# Designing a minibinder against a bacterial TPR region protein

The target was a MalT-like TPR region domain-containing protein from Mucilaginibacter sp. PPCGB 2223, and the sequence used may represent a single domain. Its binding site combined helical surfaces with a connecting loop.

Target sequence: MFFALSADAQWWKKKTVVRLPLLESAKRLSFNFNKTQKTAVTIISDNVKFELSQFGYEIAEAAIMKSLYHTLRFHMYSESIDNFNILIGLYMGQQRYSEAKWYFLQINNLARQKGDDTNIIASLVGLGMVKSEIGDFAQAKDDLNAAVDFAAGRGRLNDVGEIRKKLAIVEHKRSLNIKSDIKYAELLPEDKKN

The starting minibinder, 85 residues long: MTKEEIISAGEAALETDDLDIFREFMRGVLEAAEKGEFTSKPFRGMSVISLALLAADDDDIRAKYLNHPDQRDQIERAIASMRSE

A model of the two together, with the target as the first chain:
């Protein structure tokens, strides 16, 4: 009597248990999910600074791009969000706000496809905060108000409260006419060649 | 990991160039960052790079970082700032 199944014939049952690499990777990305969200959001919202060399930024970006390509290709949603958030933190640290904004948009699009309310809210808040850094205060308030409306519509009252704190920050920045550190000026002083 | 264990792992990674020890150092840094234990700019820079390097899970990339002189200075500054906090 021959078996209907060989060891290889059940490979599809073990896909969900592709263990050591995916499990280890998922564990680390899951561990990083909350930290990545805290790091990216905290850097943006609290204007937190960190010190990293140019080579450090370059190698970190290369590392995360490699991870992101893999996690997007294999439809690893949670890990892709983690990778996007790490990239956002790297760009915010370099004051590359346009790139950070782009990745917040990617998170928002992907989170809406998944029905992930937490990341829909978080990415709208991130968009608002990064637009505030750019000086687009009206658009920043639009995004934060959209985040409030979405959170309220889901009964997420703690999130509403946190978002309103960020709205207050944006309005305070607007009233002080605080300029974000844009490439402008500075870059400028090119004429100080003397 | 305790503050002393994280610092010891970082010093050992610099002394030995051992990638497994460096991995443990970075994991300790992320754990401490999650708890809010340290707030200096060098520490926060180390936590950002640790997130990136562990997410990639690539020994070649980790080795390039650890073996670069300016990055060894980054590690040393992070350790020094942890001692002072």
């Amino acid at each position: 009597m021959f078996f209907a199944l060989s060891a290889d014939a059940q490979w599809w049952k073990k896909k969900t248990v592709v263990r050591l690499p995916l499990l280890e990777s998922a564990k680390r990305l899951s561990f990083n999910f909350n930290k990545t969200q805290k790091t990216a959001v905290t850097i943006i919202s609290d204007n937190v600074k960190f010190e990293l060399s140019q080579f450090g930024y370059e190698i970190a970006e290369a590392a995360i791009m490699k991870s992101l390509y893999h996690t997007l290709r294999f439809h690893m949603y949670s890990e892709s969000i983690d990778n996007f958030n790490i990239l956002i933190g790297l760009y915010m640290g370099q004051q590359r706000y346009s790139e950070a904004k782009w990745y917040f948009l990617q998170i928002n699009n992907l989170a809406r496809q998944k029905g992930d309310d937490t990341n829909i809210i978080a990415s709208l808040v991130g968009l608002g905060m990064v637009k505030s850094e750019i000086g687009d205060f009206a658009q920043a308030k639009d995004d934060l108000n959209a985040a409030v409306d979405f959170a309220a519509g889901r009964g997420r009252l703690n999130d509403v409260g946190e978002i309103r704190k960020k709205l207050a920050i944006v309005e305070h920045k607007r009233s002080l006419n605080i300029k974000s550190d844009i490439k402008y000026a500075e870059l400028l002083p090119e004429d100080k060649k003397n | 990991m305790t503050k002393e264990e994280i610092i010891s792992a970082g010093e050992a990674a610099l002394e030995t160039d051992d990638l497994d020890i460096f991995r443990e150092f970075m994991r300790g840094v992320l754990e401490a960052a999650e708890k809010g234990e340290f707030t200096s700019k060098p520490f926060r820079g180390m936590s950002v790079i640790s997130l990136a390097l562990l997410a990639a899970d690539d020994d070649d990339i980790r080795a390039k970082y650890l073996n670069h002189p300016d990055q060894r200075d980054q590690i040393e500054r992070a350790i020094a700032s942890m001692r002072s906090e």

At the outset, binder helix 3 lay against target loop residues V48 to E51 and the helical surface around A60 and I64. Helix 4 covered target I59, while binder D58 and R77 formed salt bridges with target K66 and E51, respectively.

All structures and binding effects described here were computed, and none is an experimental finding. In each trial, a script made substitutions in the current lead, the best design up to that point.

## Trial 1: R44->K/I49->P/L54->E

R44->K/I49->P/L54->E scored far below the starting design. Binder R44 had rested against target V48 and F50, and I49 against target A60, while L54 had no consistent partner. The variant could not be placed reliably on the target. Proline is the likeliest culprit because it tends to break helices, though all three substitutions fell in helix 3 and none was isolated.

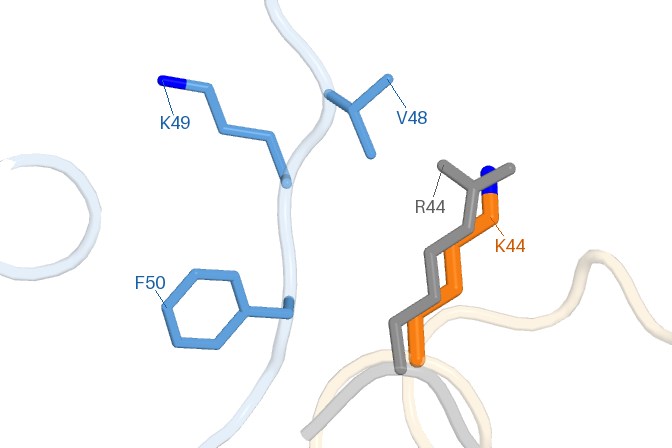
R44->K near target V48, K49 and F50, with the variant overlaid on the earlier pose (old side chain gray, new orange, target residues blue). Throughout, dashed lines are the polar contacts of just the one model drawn; the description keeps to bonds found in a majority of the models.

## Trial 2: I49->L/D58->E

The calculation disfavored I49->L/D58->E. The binder shifted, and L49 kept target A60 while adding L52. Binder E58, however, lost the salt bridge to target K66. Glutamate has aspartate's charge but an extra methylene, so the bridge may have depended on side-chain length.

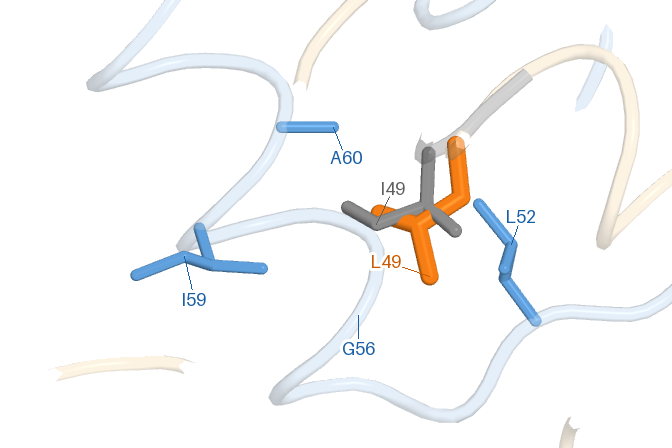
I49->L beside target L52, G56, I59 and A60.

## Trial 3: S47->V/I49->M/L54->Q

S47->V/I49->M/L54->Q ranked better than the start and became the current lead. Where binder I49 had met only target A60, the longer, flexible methionine also reached L52, G56 and I59. Binder V47 grazed target A40, and position 54 still had no regular partner. The pose shifted, and binder V48 gained target L90. Broader hydrophobic coverage plausibly explains the combined result.

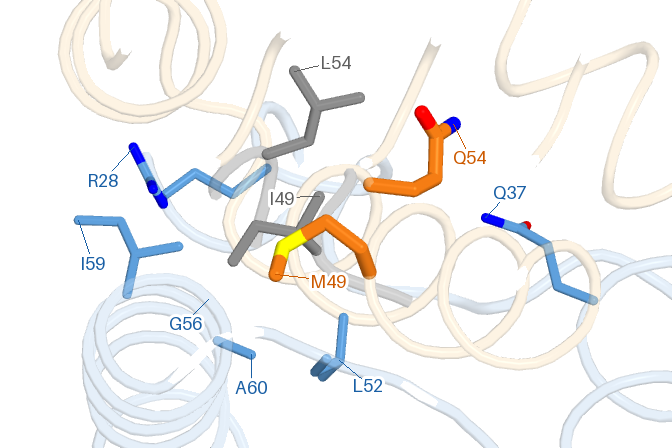
I49->M and L54->Q with target R28, Q37, L52, G56, I59 and A60.

## Trial 4: K41->E/P42->K

K41->E/P42->K was predicted to be harmless, but brought no gain and was not kept. Binder E41 preserved the packing against target K49 and F50 and the backbone hydrogen bond to E51, but put a negative charge near that glutamate. Binder K42 turned proline's faint contact with target E51 into a salt bridge, perhaps offsetting the repulsion. In the shifted pose, binder M49 lost target I59.

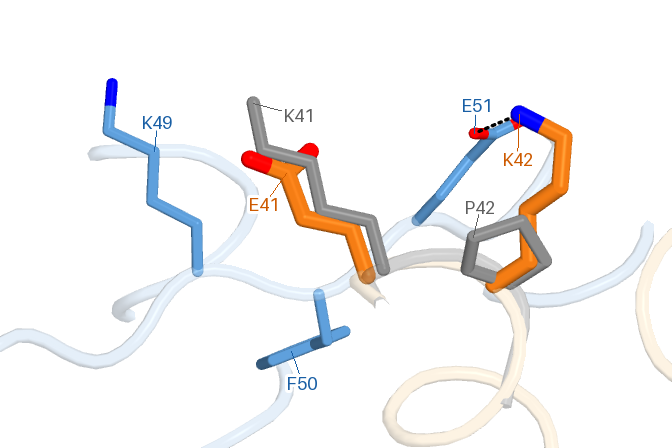
K41->E/P42->K near target K49, F50 and E51, with the old binder overlaid on the new pose.

## Trial 5: E34->D/R77->K

With E34->D/R77->K, the design ranked about level with the current lead, which stayed. The shorter binder D34 no longer reached target T39, while K77 maintained the salt bridge to target E51. Binder Q74 lost its hold on target L52 and the E51 backbone. Either positive side chain apparently served at position 77.

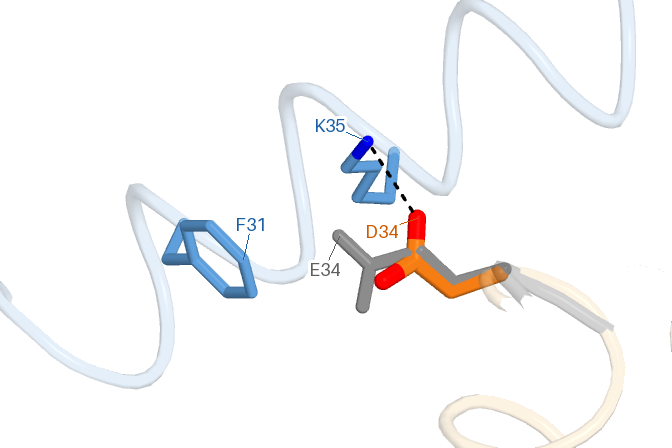
E34->D with target F31 and K35, the old binder superimposed on the new pose.

## Trial 6: L30->A/M49->K

The predicted effect of L30->A/M49->K was strongly negative. Binder A30 still met target T36, but K49 retained only target L52 and G56, giving up I59 and A60. The binder moved, gaining some contacts but losing others with target S53, A63 and L90. A charge was probably costly on this nonpolar patch, although trimming L30 may have contributed.

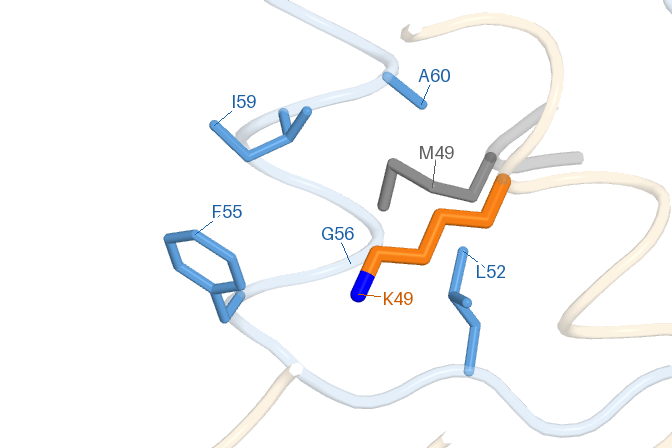
M49->K among target L52, F55, G56, I59 and A60.

## Trial 7: D57->Y/D58->V/Y65->F

D57->Y/D58->V/Y65->F ranked far worse than the current lead. Binder Y57 found new contacts with target S25, A26 and L29, and F65 stayed against target I59. But valine could not replace the salt bridge to target K66, and binder K64 lost target F55. Together with trial 2, this suggested that binder D58 mattered, though neither trial changed it alone.

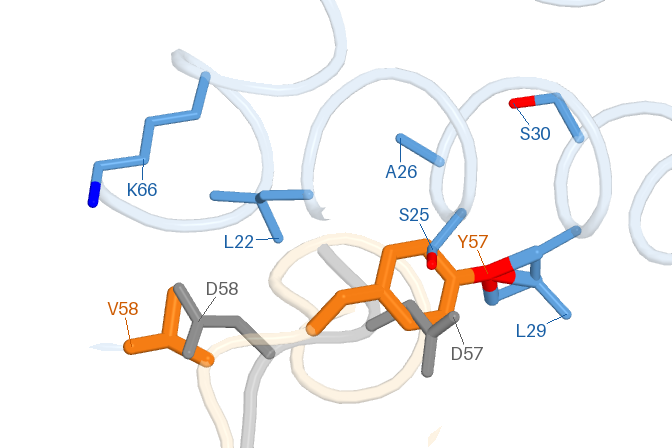
D57->Y and D58->V with target S25, A26, L29 and K66, the old binder overlaid on the new pose.

## Trial 8: V48->N/K64->V

V48->N/K64->V was predicted to be very harmful. Binder V48 had nestled among target I44, F50 and L90, and K64 had lain along target F55 and I59. No dependable binding arrangement emerged afterward. Asparagine's amide would find few hydrogen-bond partners in that greasy pocket, and valine lacks lysine's reach, so either substitution could have hurt.

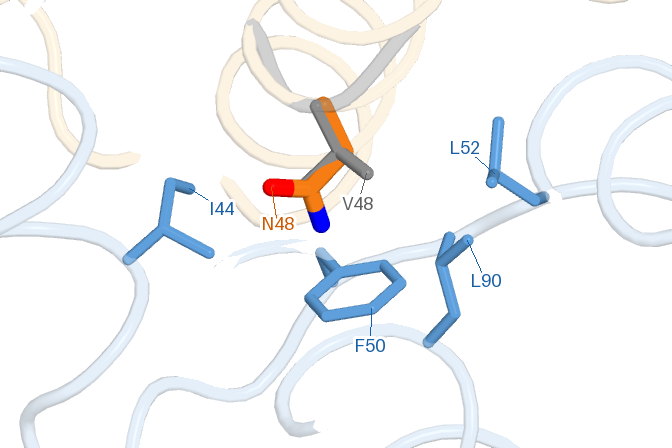
V48->N near target I44, F50, L52 and L90, with the variant overlaid on the earlier pose.

## Trial 9: A52->F/I61->M

The calculation strongly disfavored A52->F/I61->M. Binder A52 had sat against target A60 and I64, with binder I61 against target I59 and A63. The variant's placement was too uncertain to assign new contacts. A phenyl ring probably could not fit where a methyl group had let the helices approach closely, though methionine may share the blame.

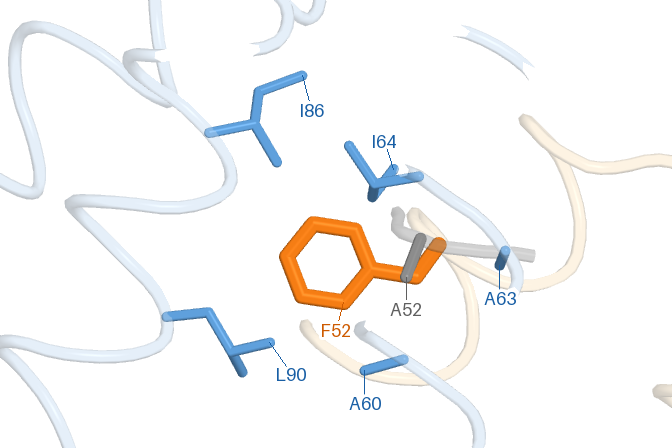
A52->F with target A60, A63, I64, I86 and L90.

## Trial 10: G45->L/L51->I

G45->L/L51->I scored far below the current lead. Binder G45 had skimmed target F50, E51 and L52, while L51 had contacted target Q37, A40 and I86. Again, no trustworthy complex was predicted. Leucine may have crowded the target loop where glycine left room, and isoleucine's branch near the backbone could also have disturbed helix 3.

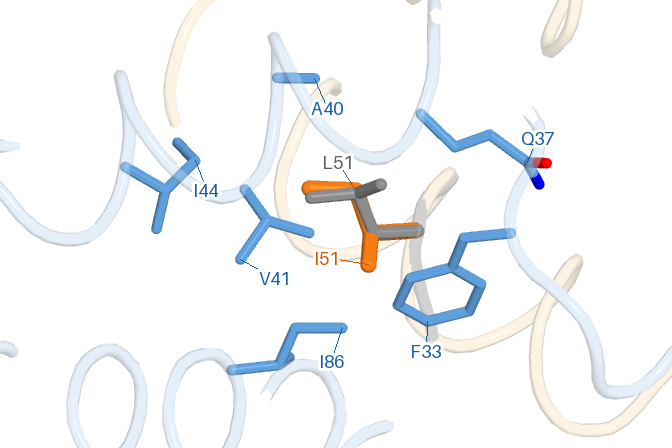
L51->I near target Q37, A40, I44 and I86, with the variant superimposed on the earlier pose.

## Trial 11: K41->D/G45->S/Q54->L

For K41->D/G45->S/Q54->L, the predicted effect was negative. Binder S45 hydrogen-bonded to the backbone of target E51, and L54 brushed target L29. But binder D41 lost its own backbone bond and its packing against target K49 and F50, while bringing like charge near target E51. Binder R44 also let go of target V48 and F50. A loosened grip on the loop likely outweighed the additions.

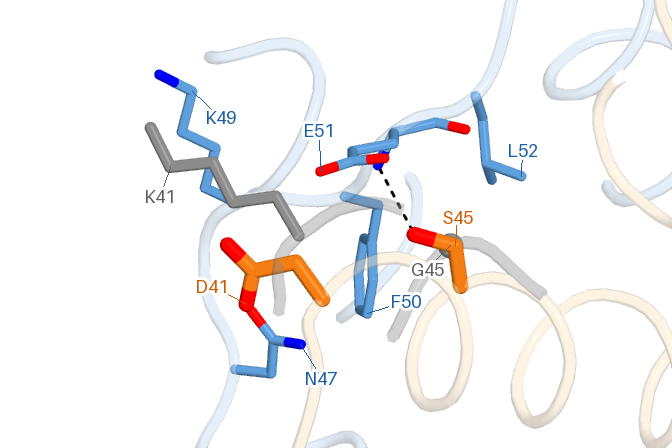
K41->D and G45->S beside target N47, K49, F50, E51 and L52.

## Trial 12: E34->R/A52->S

E34->R/A52->S ranked worse than the current lead. Binder position 34 traded target T39 for F31, and S52 kept target A60 but lost I64. As the pose shifted, binder R44 exchanged target V48 for F33 and D46, binder V48 left target L90, and M49 left target A60. Even a small polar group may suit position 52 poorly, although the charge reversal at 34 could have driven the movement.

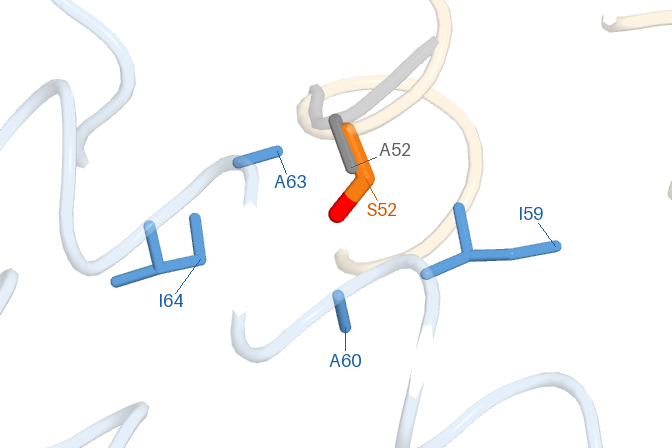
A52->S with target I59, A60, A63 and I64, the old binder overlaid on the new pose.

## Trial 13: V47->A/Q54->L

V47->A/Q54->L was disfavored by the calculation. Binder position 47 swapped a glancing contact with target A40 for one with I43, and L54 just reached target N32. Binder L51 gained target T36, while V48 lost target L90. Valine may have helped seat helix 3, but these small changes did not clearly explain the result.

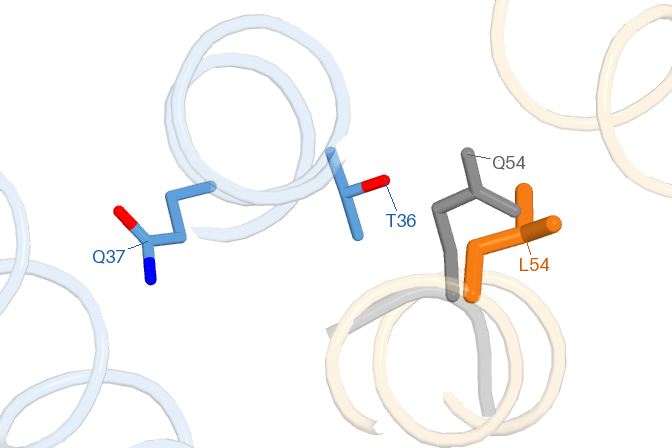
Q54->L with target T36 and Q37.

## Trial 14: E34->M/R44->A/L51->G

The predicted effect of E34->M/R44->A/L51->G was roughly neutral, and the current lead stayed. Binder M34 retained target T39, A44 kept target F50 but not V48, and G51 lost target I86 while only grazing Q37 and A40. Binder V48 and M49 also lost target L90 and I59, respectively. The contacts did not explain why shedding so much packing was tolerated.

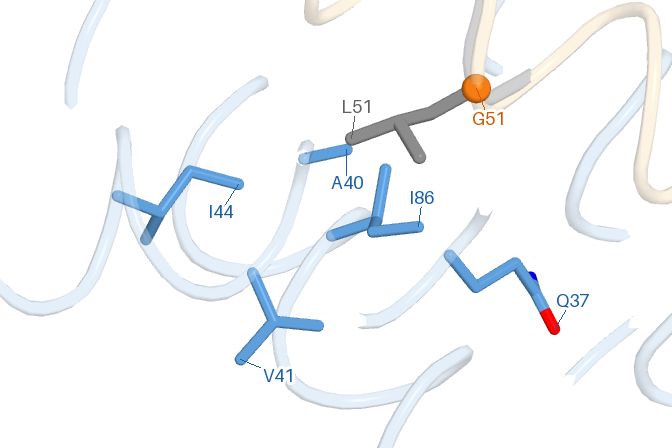
L51->G with target Q37, A40, V41, I44 and I86.

## Trial 15: E24->R/R44->Y

E24->R/R44->Y scored above the current lead and replaced it. Binder Y44 kept target V48 and F50 and added I43, while binder L51 gained target I44. An aromatic ring plausibly suited this hydrophobic surface better than arginine did. Binder position 24 made no lasting target contact before or after, but its charge reversal could have acted indirectly.

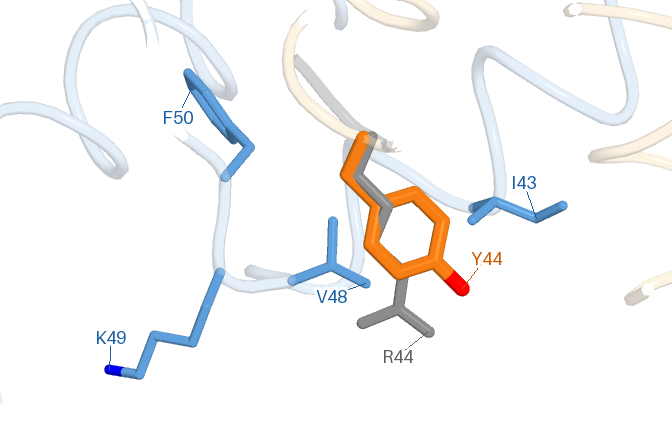
R44->Y beside target I43, V48, K49 and F50.

## Trial 16: M49->L/Q54->L

M49->L/Q54->L was predicted to be helpful and was carried forward. Binder L49 kept target L52 but lost G56 and A60. The light contacts of binder position 54 narrowed from target S30, F33 and Q37 to Q37 alone, and binder Y65 gained target F55. These contacts offered no clear explanation. Both leucines had appeared in disfavored variants, so the accompanying residues probably mattered.

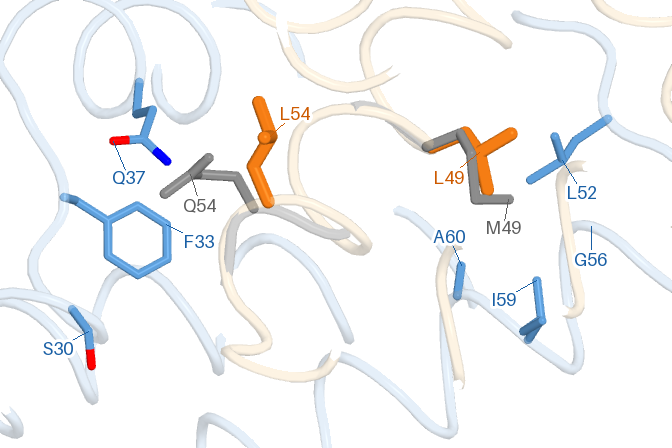
M49->L/Q54->L with target S30, F33, Q37, L52, G56, I59 and A60.

## The final design

The best design came from trial 16: MTKEEIISAGEAALETDDLDIFRRFMRGVLEAAEKGEFTSKPFYGMVVLSLALLAADDDDIRAKYLNHPDQRDQIERAIASMRSE

It ranked far better than the start and had a confidently predicted interface. Its net substitutions were E24->R/R44->Y/S47->V/I49->L, with position 54 back at its original leucine.

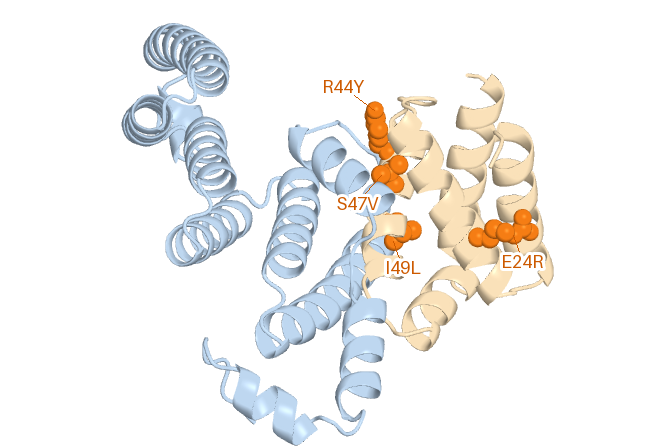
The final complex, with the target pale blue, the binder pale orange and side chains that differ from the start as orange spheres.

## What this target wants from a binder

The predictions favored a hydrophobic face on binder helix 3: an aromatic Y44 against target I43, V48 and F50, a valine at 48 among target I44, F50 and L90, and leucine or methionine at 49 beside target L52. The best designs also kept binder V47 and the small G45 and A52. Binder L51 packed broadly, yet glycine was tolerated there in one combination.

Around that face, binder I61, K64 and Y65 covered the target surface formed by F55, I59 and A63. The favored polar links were a backbone hydrogen bond from binder position 41 to target E51, a positive side chain at 77 for the same glutamate, and aspartate at 58 for target K66. Binder Q71 and Q74 added hydrogen bonds to the target loop.

The calculation disfavored binders with proline or lysine at 49, a polar residue at 48 or 52, bulk at 45 or 52, or a replacement for D58. Because every substitution was tested alongside others, these preferences remain inferences from combined changes.